Mutations in a nanobody modelled against a Sphingomonas DUF6894 protein

The target was the DUF6894 domain-containing protein from Sphingomonas sp. BK235.

Target sequence: MALRFFHLRGVDEVLDQTGCEVDGLDIVRSTALRAARDVMSGDVREGKLDLRLRIDVETQDGAVIYSLPFARAISLFKNAEAA

Starting nanobody, numbered sequentially along the chain: QVQLQESGGGLVQAGGSLKLSCTASGLTVSDYAMGWFRQIARKKREFVASILGFGGTTNYLDSVKGRFIISRDDAKNTLYLQMNSLKPEDTAVYYCAASEFYDSKTGRIEPEYWGQGTQVTVSS

Predicted complex (target, then binder):
């Protein structure tokens, strides 16, 4: 178990001041994914989806060890449009 | 899925220069921690240089600082290693590497994806 901080970064910034105890890199990846999707879910209710954002995972010592861009957290399906 | 393809290796005389390229597909080089490693015959792969996706911070093996320059071209999705003032001890197979996980303070990466390698041979 290690304390990790899941920050919102990019064109906007919201720092995680609480942190989350996680056990291993697979849990870091899945927790970041849930954090990204939680933000996007709230943003969609406000009528926006900004894929320029990311989740940065930071250790207690301030090292970033993982970054998940929002574009990698979801799949978008659209009708093909004529050029 | 992810593919990394190196090119630009070859034979060069000591004091010469080479520029290595690594073209990526299935990942975006600006989103990943990217790096170059080298393998001198029968030894473990040695870290050479890295460039972190966000911020573009670069890190180098001490013995190559000032001689090697890592860079990337986001539009071409390509990682580069400019190697100057080459020495015979730089002779190795050079590998492009990518990882989602890294250490932002040291610039070290734990590669998840590897290219097939390109041979660099420096003759005296």
């Amino acid at each position: 178990m290690a304390l990790r901080f899941f920050h919102l970064r990019g064109v906007d910034e919201v720092l995680d001041q609480t942190g989350c105890e996680v056990d291993g890199l697979d849990i870091v990846r899945s927790t970041a994914l849930r954090a990204a999707r939680d933000v996007m879910s709230g943003d969609v209710r406000e009528g926006k989806l900004d894929l320029r954002l990311r989740i940065d995972v930071e250790t207690q010592d301030g090292a970033v060890i993982y970054s998940l861009p929002f574009a990698r957290a979801i799949s978008l399906f659209k009708n093909a449009e004529a050029a | 899925q992810v593919q990394l393809q190196e090119s630009g290796g070859g034979l060069v005389q000591a004091g010469g220069s080479l520029k290595l390229s690594c073209t990526a597909s299935g990942l975006t080089v600006s989103d990943y921690a990217m790096g170059w490693f080298r393998q001198i015959a029968r030894k473990k792969r040695e870290f050479v240089a890295s460039i972190l996706g966000f911020g573009g911070t670069t890190n180098y093996l001490d013995s190559v600082k000032g001689r090697f320059i890592i860079s990337r071209d986001d539009a071409k999705n390509t990682l580069y290693l400019q190697m100057n003032s080459l020495k015979p001890e730089d002779t190795a197979v050079y590998y492009c590497a990518a990882s989602e996980f890294y250490d932002s303070k040291t610039g070290r990466i734990e590669p998840e994806y590897w290219g097939q390698g390109t041979q660099v041979t420096v003759s005296s």

All structures and outcomes described here are computed predictions, and none has been checked by experiment.

The first step, F101L in the binder's CDR3, gave a large predicted loss. F101 had rested against target L25, V28 and R29 in a helix and Y66 in a strand. With leucine, the binder could not be placed reliably. The smaller, branched side chain probably could not span this largely hydrophobic patch as the flat ring did.

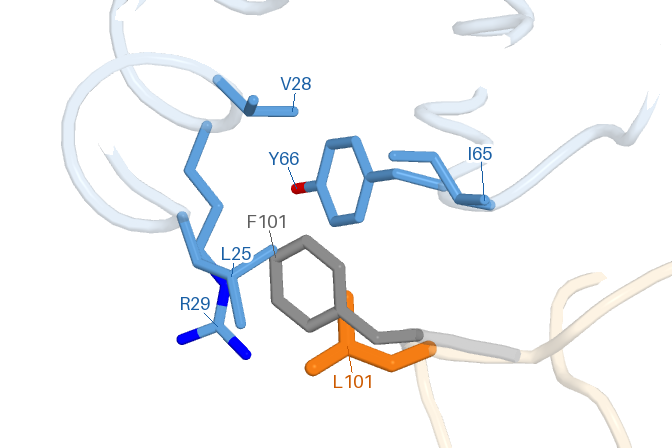
Binder F101L beside target L25, V28, R29, I65 and Y66, with the old side chain gray, the new one orange and target residues blue. The close-ups each come from a single predicted structure, whose polar contacts are dashed; a bond that most other predictions lack is treated as absent in the text.

Y102D, at the next CDR3 position, also reduced predicted binding sharply. Y102 had contacted target V64 and I65, paired its backbone with that of I65 and hydrogen-bonded to S67. No dependable pose emerged for the variant, plausibly because aspartate put a charge against nonpolar side chains.

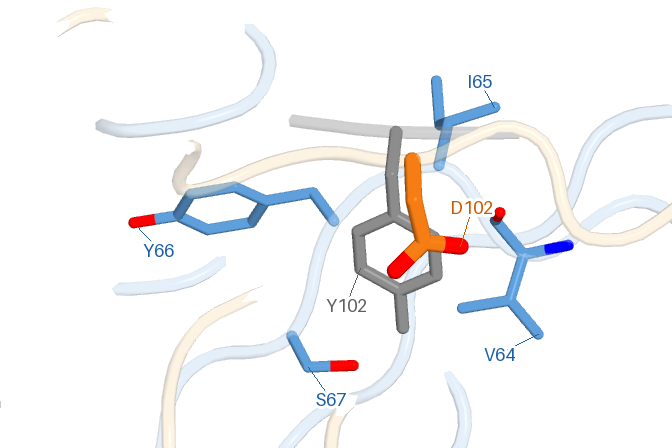
Binder Y102D, overlaid on the earlier pose, near target V64, I65, Y66 and S67.

Y102S produced a more moderate predicted loss. Serine kept the backbone hydrogen bond with target I65 but lost the packing and the bond to S67. A new backbone hydrogen bond from binder D31 to target R72 did not compensate, suggesting that position 102 needed side-chain bulk as well as backbone pairing.

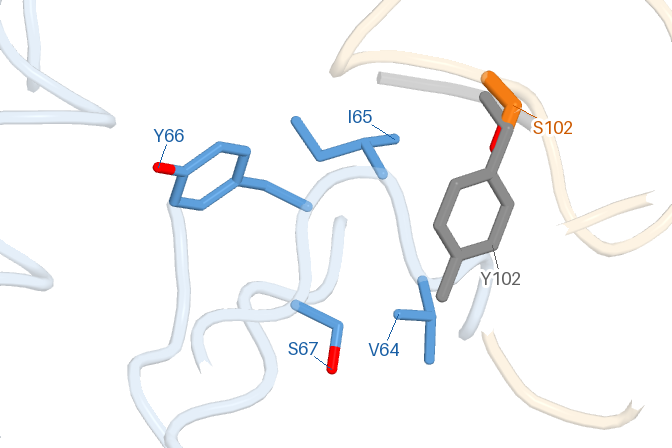
Binder Y102S near target V64, I65, Y66 and S67.

With Y32F in CDR1, predicted binding was essentially unchanged. The tyrosine had hydrogen-bonded to target R72 and lain against it, whereas phenylalanine only grazed it and binder D31 moved into contact. The hydroxyl appeared dispensable, and the starting design remained the running best.

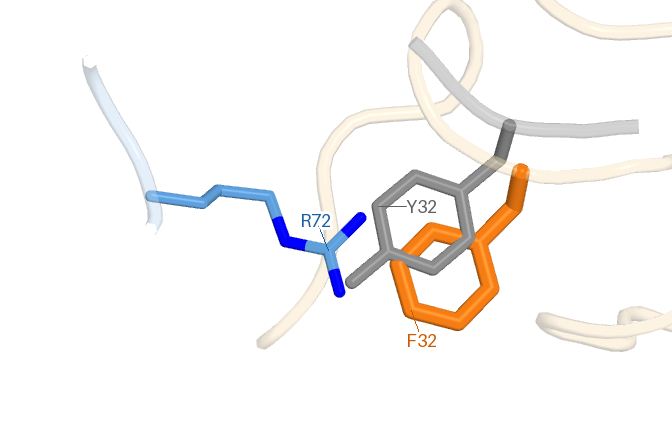
Binder Y32F beside target R72.

The next step combined F54Y, E100D, F101Y and S104H, and the predicted loss was large. Binder F54, in CDR2, had contacted target R54 and S67. Binder E100 had formed salt bridges with target R29 and R72, and binder S104 had hydrogen-bonded to the backbone of target V64. With these and F101 altered together, no reliable complex was obtained, and no single mutation could be blamed.

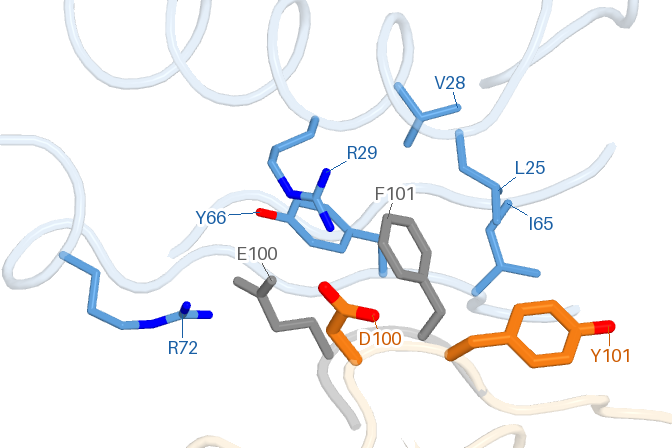
Binder E100D and F101Y, overlaid on the earlier pose, near target L25, V28, R29, I65, Y66 and R72.

Y32S left predicted binding about where it was. Serine made no consistent contact with the target, so even the ring that had lain against target R72 seemed to contribute little. The mutation was not kept.

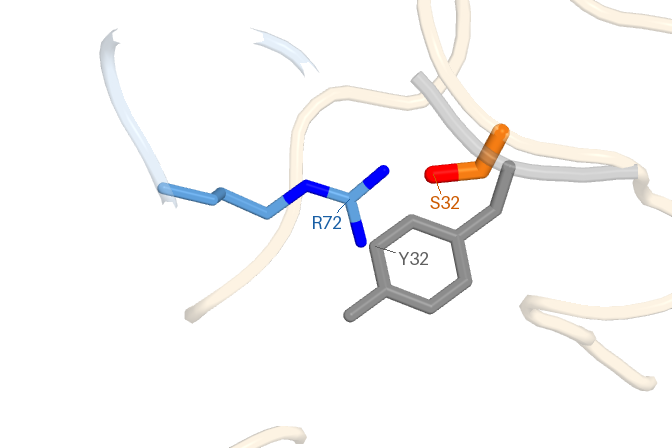
Binder Y32S and target R72.

Y102F improved predicted binding and became the running best. Phenylalanine gave up the hydrogen bond to target S67, retained the contacts with V64 and I65, including the backbone pairing, and added packing against Y66. Binder D31 also gained a backbone hydrogen bond to target R72. A purely nonpolar ring apparently suited this stretch of the target better than one carrying a hydroxyl.

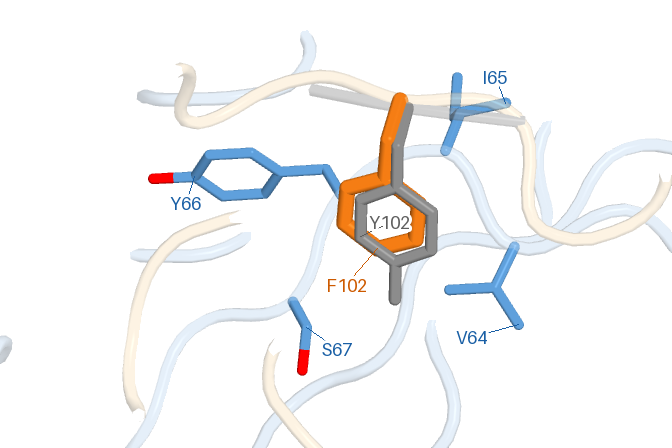
Binder Y102F near target V64, I65, Y66 and S67.

On this background, G55R in CDR2 reduced predicted binding. Neither glycine nor arginine engaged the target consistently, and binder F102 lost its contact with target Y66. Any cost was presumably indirect, and the contacts did not reveal its origin.

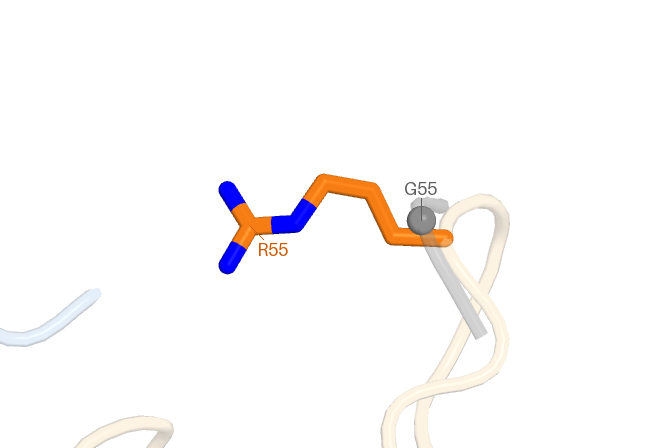
Binder G55R, with no target residue close enough to be drawn.

F102W led to a predicted loss. Tryptophan preserved the backbone bond with target I65 but lay against S67 instead of V64, I65 and Y66, and the backbone bond from binder D31 to target R72 disappeared. The larger ring probably did not fit where phenylalanine had.

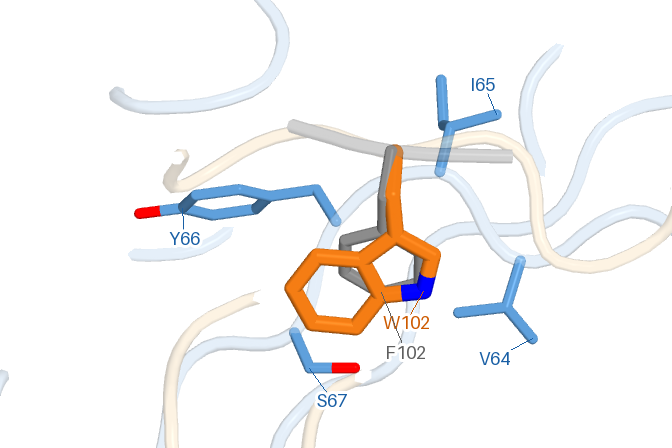
Binder F102W near target V64, I65, Y66 and S67.

E100F in CDR3 brought a large predicted loss. The glutamate had paired with target R29 and R72 while touching Y66, and the variant had no trustworthy pose. Phenylalanine could not complement the positive charge of these arginines, which was a likely cause.

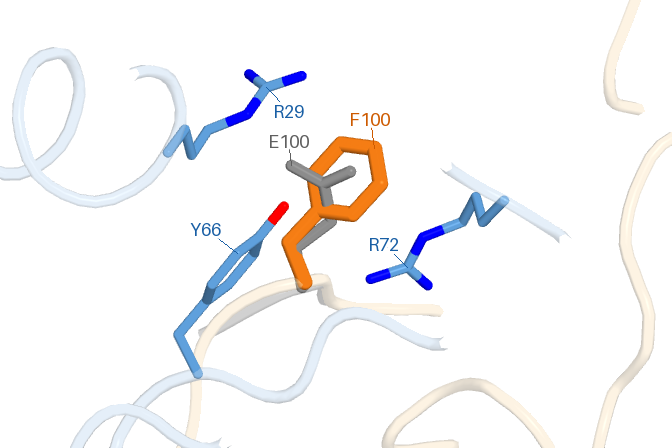
Binder E100F near target R29, Y66 and R72.

D31A, G55R, S104D and K105I, introduced together, gave a predicted gain and a new running best. Binder A31 touched target P69 in place of R72, which now hydrogen-bonded to binder T28. Binder R55 formed a salt bridge with target E58, bonded to the G62 backbone and contacted V64, although it also approached the like-charged R9. Binder D104 kept the interactions that serine had made with target V64. Binder I105 stayed against target A63 but lost the lysine's contact with G62 and its bond to the D61 backbone. Binder E100 also lost its salt bridge with target R72, and binder F102 its packing on target I65 and Y66. The gain could not be assigned to one mutation, but since G55R alone had been unfavorable, the arginine's behavior seemed to depend on the accompanying changes.

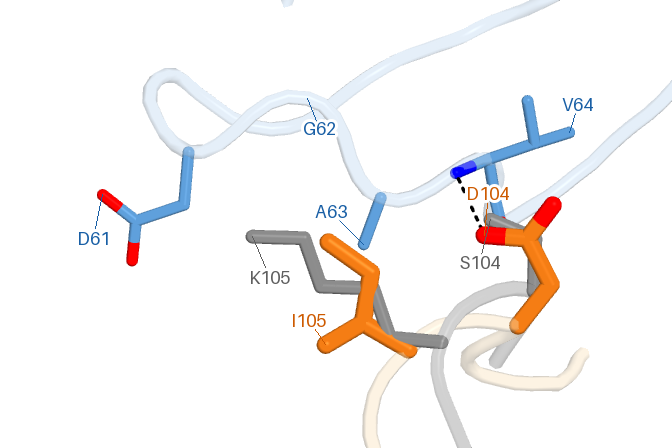
Binder S104D and K105I near target D61, G62, A63 and V64.

After R55F, predicted binding fell steeply, and the complex could no longer be modelled with confidence. Phenylalanine could replace neither the arginine's salt bridge with target E58 nor its hydrogen bond to the G62 backbone. A rigid ring may also have fitted poorly in these polar surroundings.

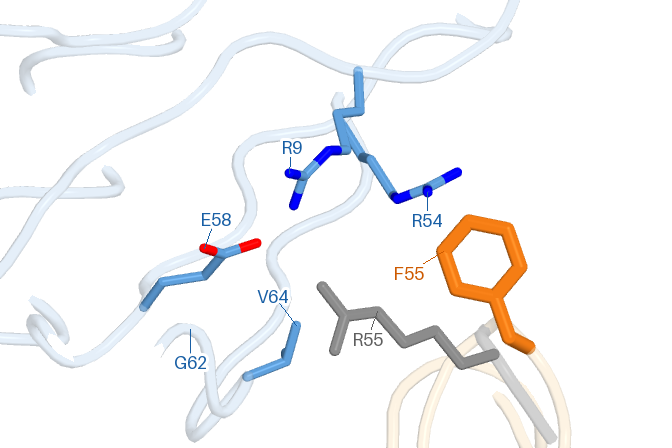
Binder R55F, overlaid on the earlier pose, near target R9, R54, E58, G62 and V64.

The combination of G26A, F54L, R55Y and F102G caused a large predicted loss, again without a reliable pose. Binder G26 had only brushed target R72. The other mutations removed the binder's ring lying on target R54, S67 and P69, its arginine facing E58, and its ring on V64. Earlier steps pointed to binder positions 55 and 102, but the effects were not separable.

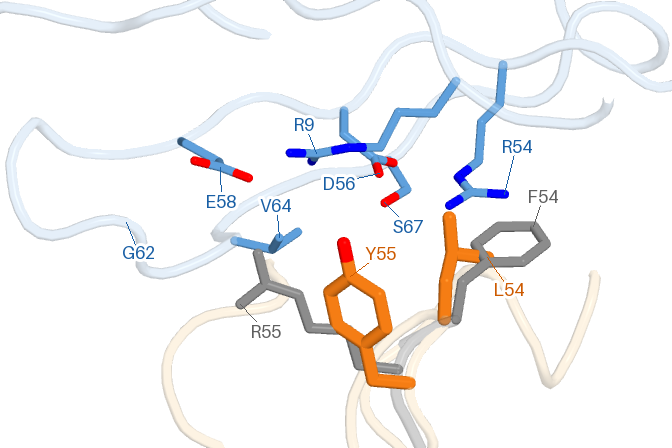
Binder R55Y and F54L, overlaid on the earlier pose, near target R9, R54, D56, E58, G62, V64 and S67.

F101Y on its own greatly reduced predicted binding. Tyrosine still contacted target L25 and Y66 but no longer V28 or R29. The binder shifted, and its T28 lost the hydrogen bond to target R72. The site appeared unable to accommodate an added hydroxyl, which may also have contributed to the loss in the earlier combination containing F101Y.

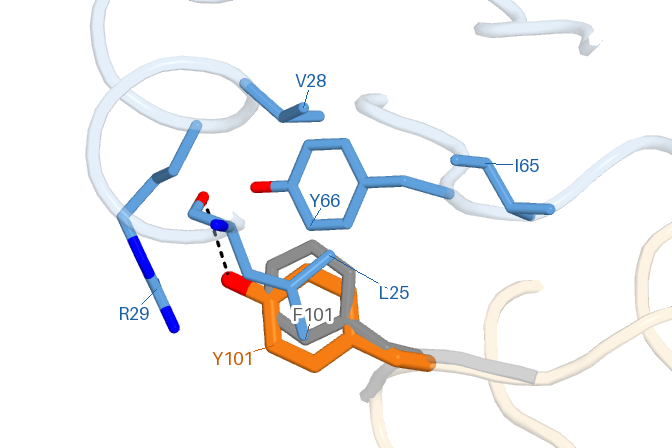
Binder F101Y near target L25, V28, R29, I65 and Y66.

L27F in CDR1 yielded a predicted gain and was carried forward. Both leucine and phenylalanine met target R72 through a backbone hydrogen bond, so the ring added no direct contact. Elsewhere, binder F102 regained packing on target I65, and binder I105 reached target G62. The mutation may have helped by changing how the loops were seated.

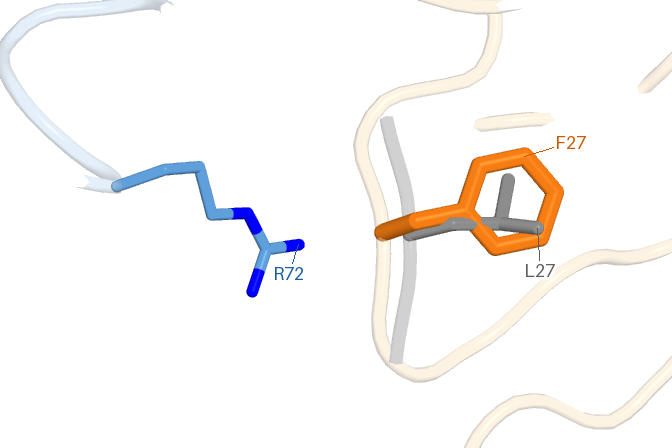
Binder L27F and target R72.

L52V in CDR2 improved predicted binding further and became the running best. Neither residue made a lasting target contact, but binder T28 now touched target P69 and binder F102 recovered its contact with target Y66. Binder R55 moved away from target R9, at the price of its salt bridge with E58 and its packing on V64. Better packing and less charge repulsion could explain the gain, which evidently did not require that salt bridge.

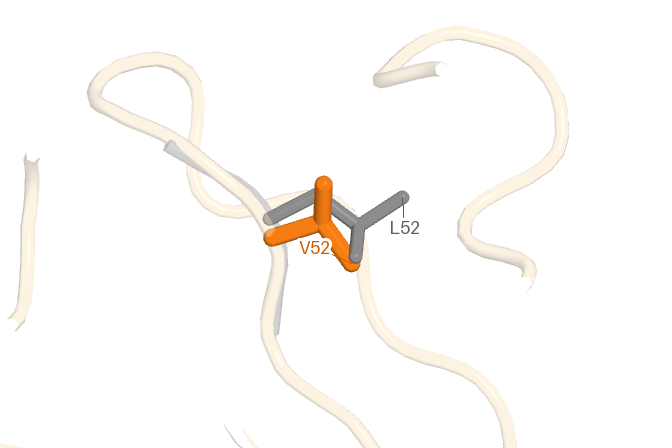
Binder L52V, with no target residue close enough to be drawn.

F54Y made no appreciable difference to predicted binding and was not kept. The binder's tyrosine still lay against target R54 and S67, though no longer P69. This position appeared to tolerate a hydroxyl without benefiting from it.

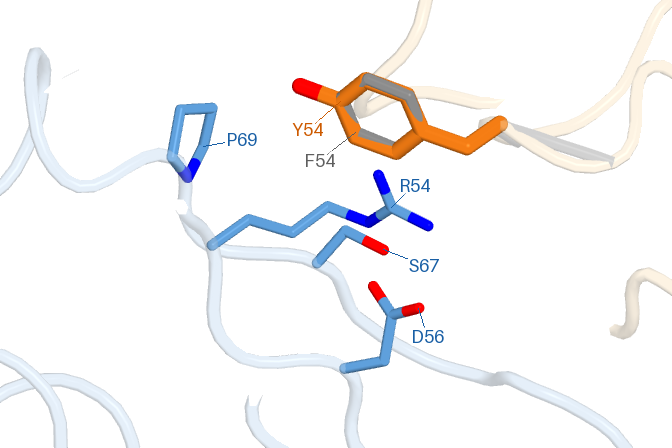
Binder F54Y near target R54, D56, S67 and P69.

The best design overall carried L27F, D31A, L52V, G55R, Y102F, S104D and K105I. Its interface was modelled with confidence, and its predicted binding was much improved over the start.

Final sequence: QVQLQESGGGLVQAGGSLKLSCTASGFTVSAYAMGWFRQIARKKREFVASIVGFRGTTNYLDSVKGRFIISRDDAKNTLYLQMNSLKPEDTAVYYCAASEFFDDITGRIEPEYWGQGTQVTVSS

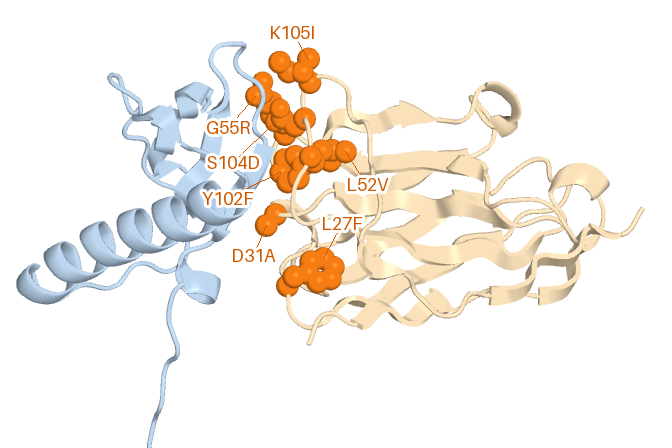
The final complex, with the target pale blue, the binder pale orange and side chains that differ from the start shown as orange spheres.

For this target, the predictions favored an interface centered on binder positions 100 to 102. Glutamate at 100 paired with target R29. Phenylalanine at 101 covered target L25, V28, R29 and Y66. Phenylalanine at 102 lay on target V64, I65 and Y66, with backbone hydrogen bonds from binder 102 and 104 holding CDR3 along target I65 and V64. Around this core, the predictions favored an aromatic ring at binder 54 and, in the later designs, arginine at 55 bonding to the target G62 backbone. Phenylalanine at 27 and valine at 52 seemed to help indirectly, while A31, D104 and I105 were supported only as part of a group, and position 32 was permissive. They disfavored phenylalanine at 100 or 55, leucine or tyrosine at 101, and small, acidic or oversized side chains at 102.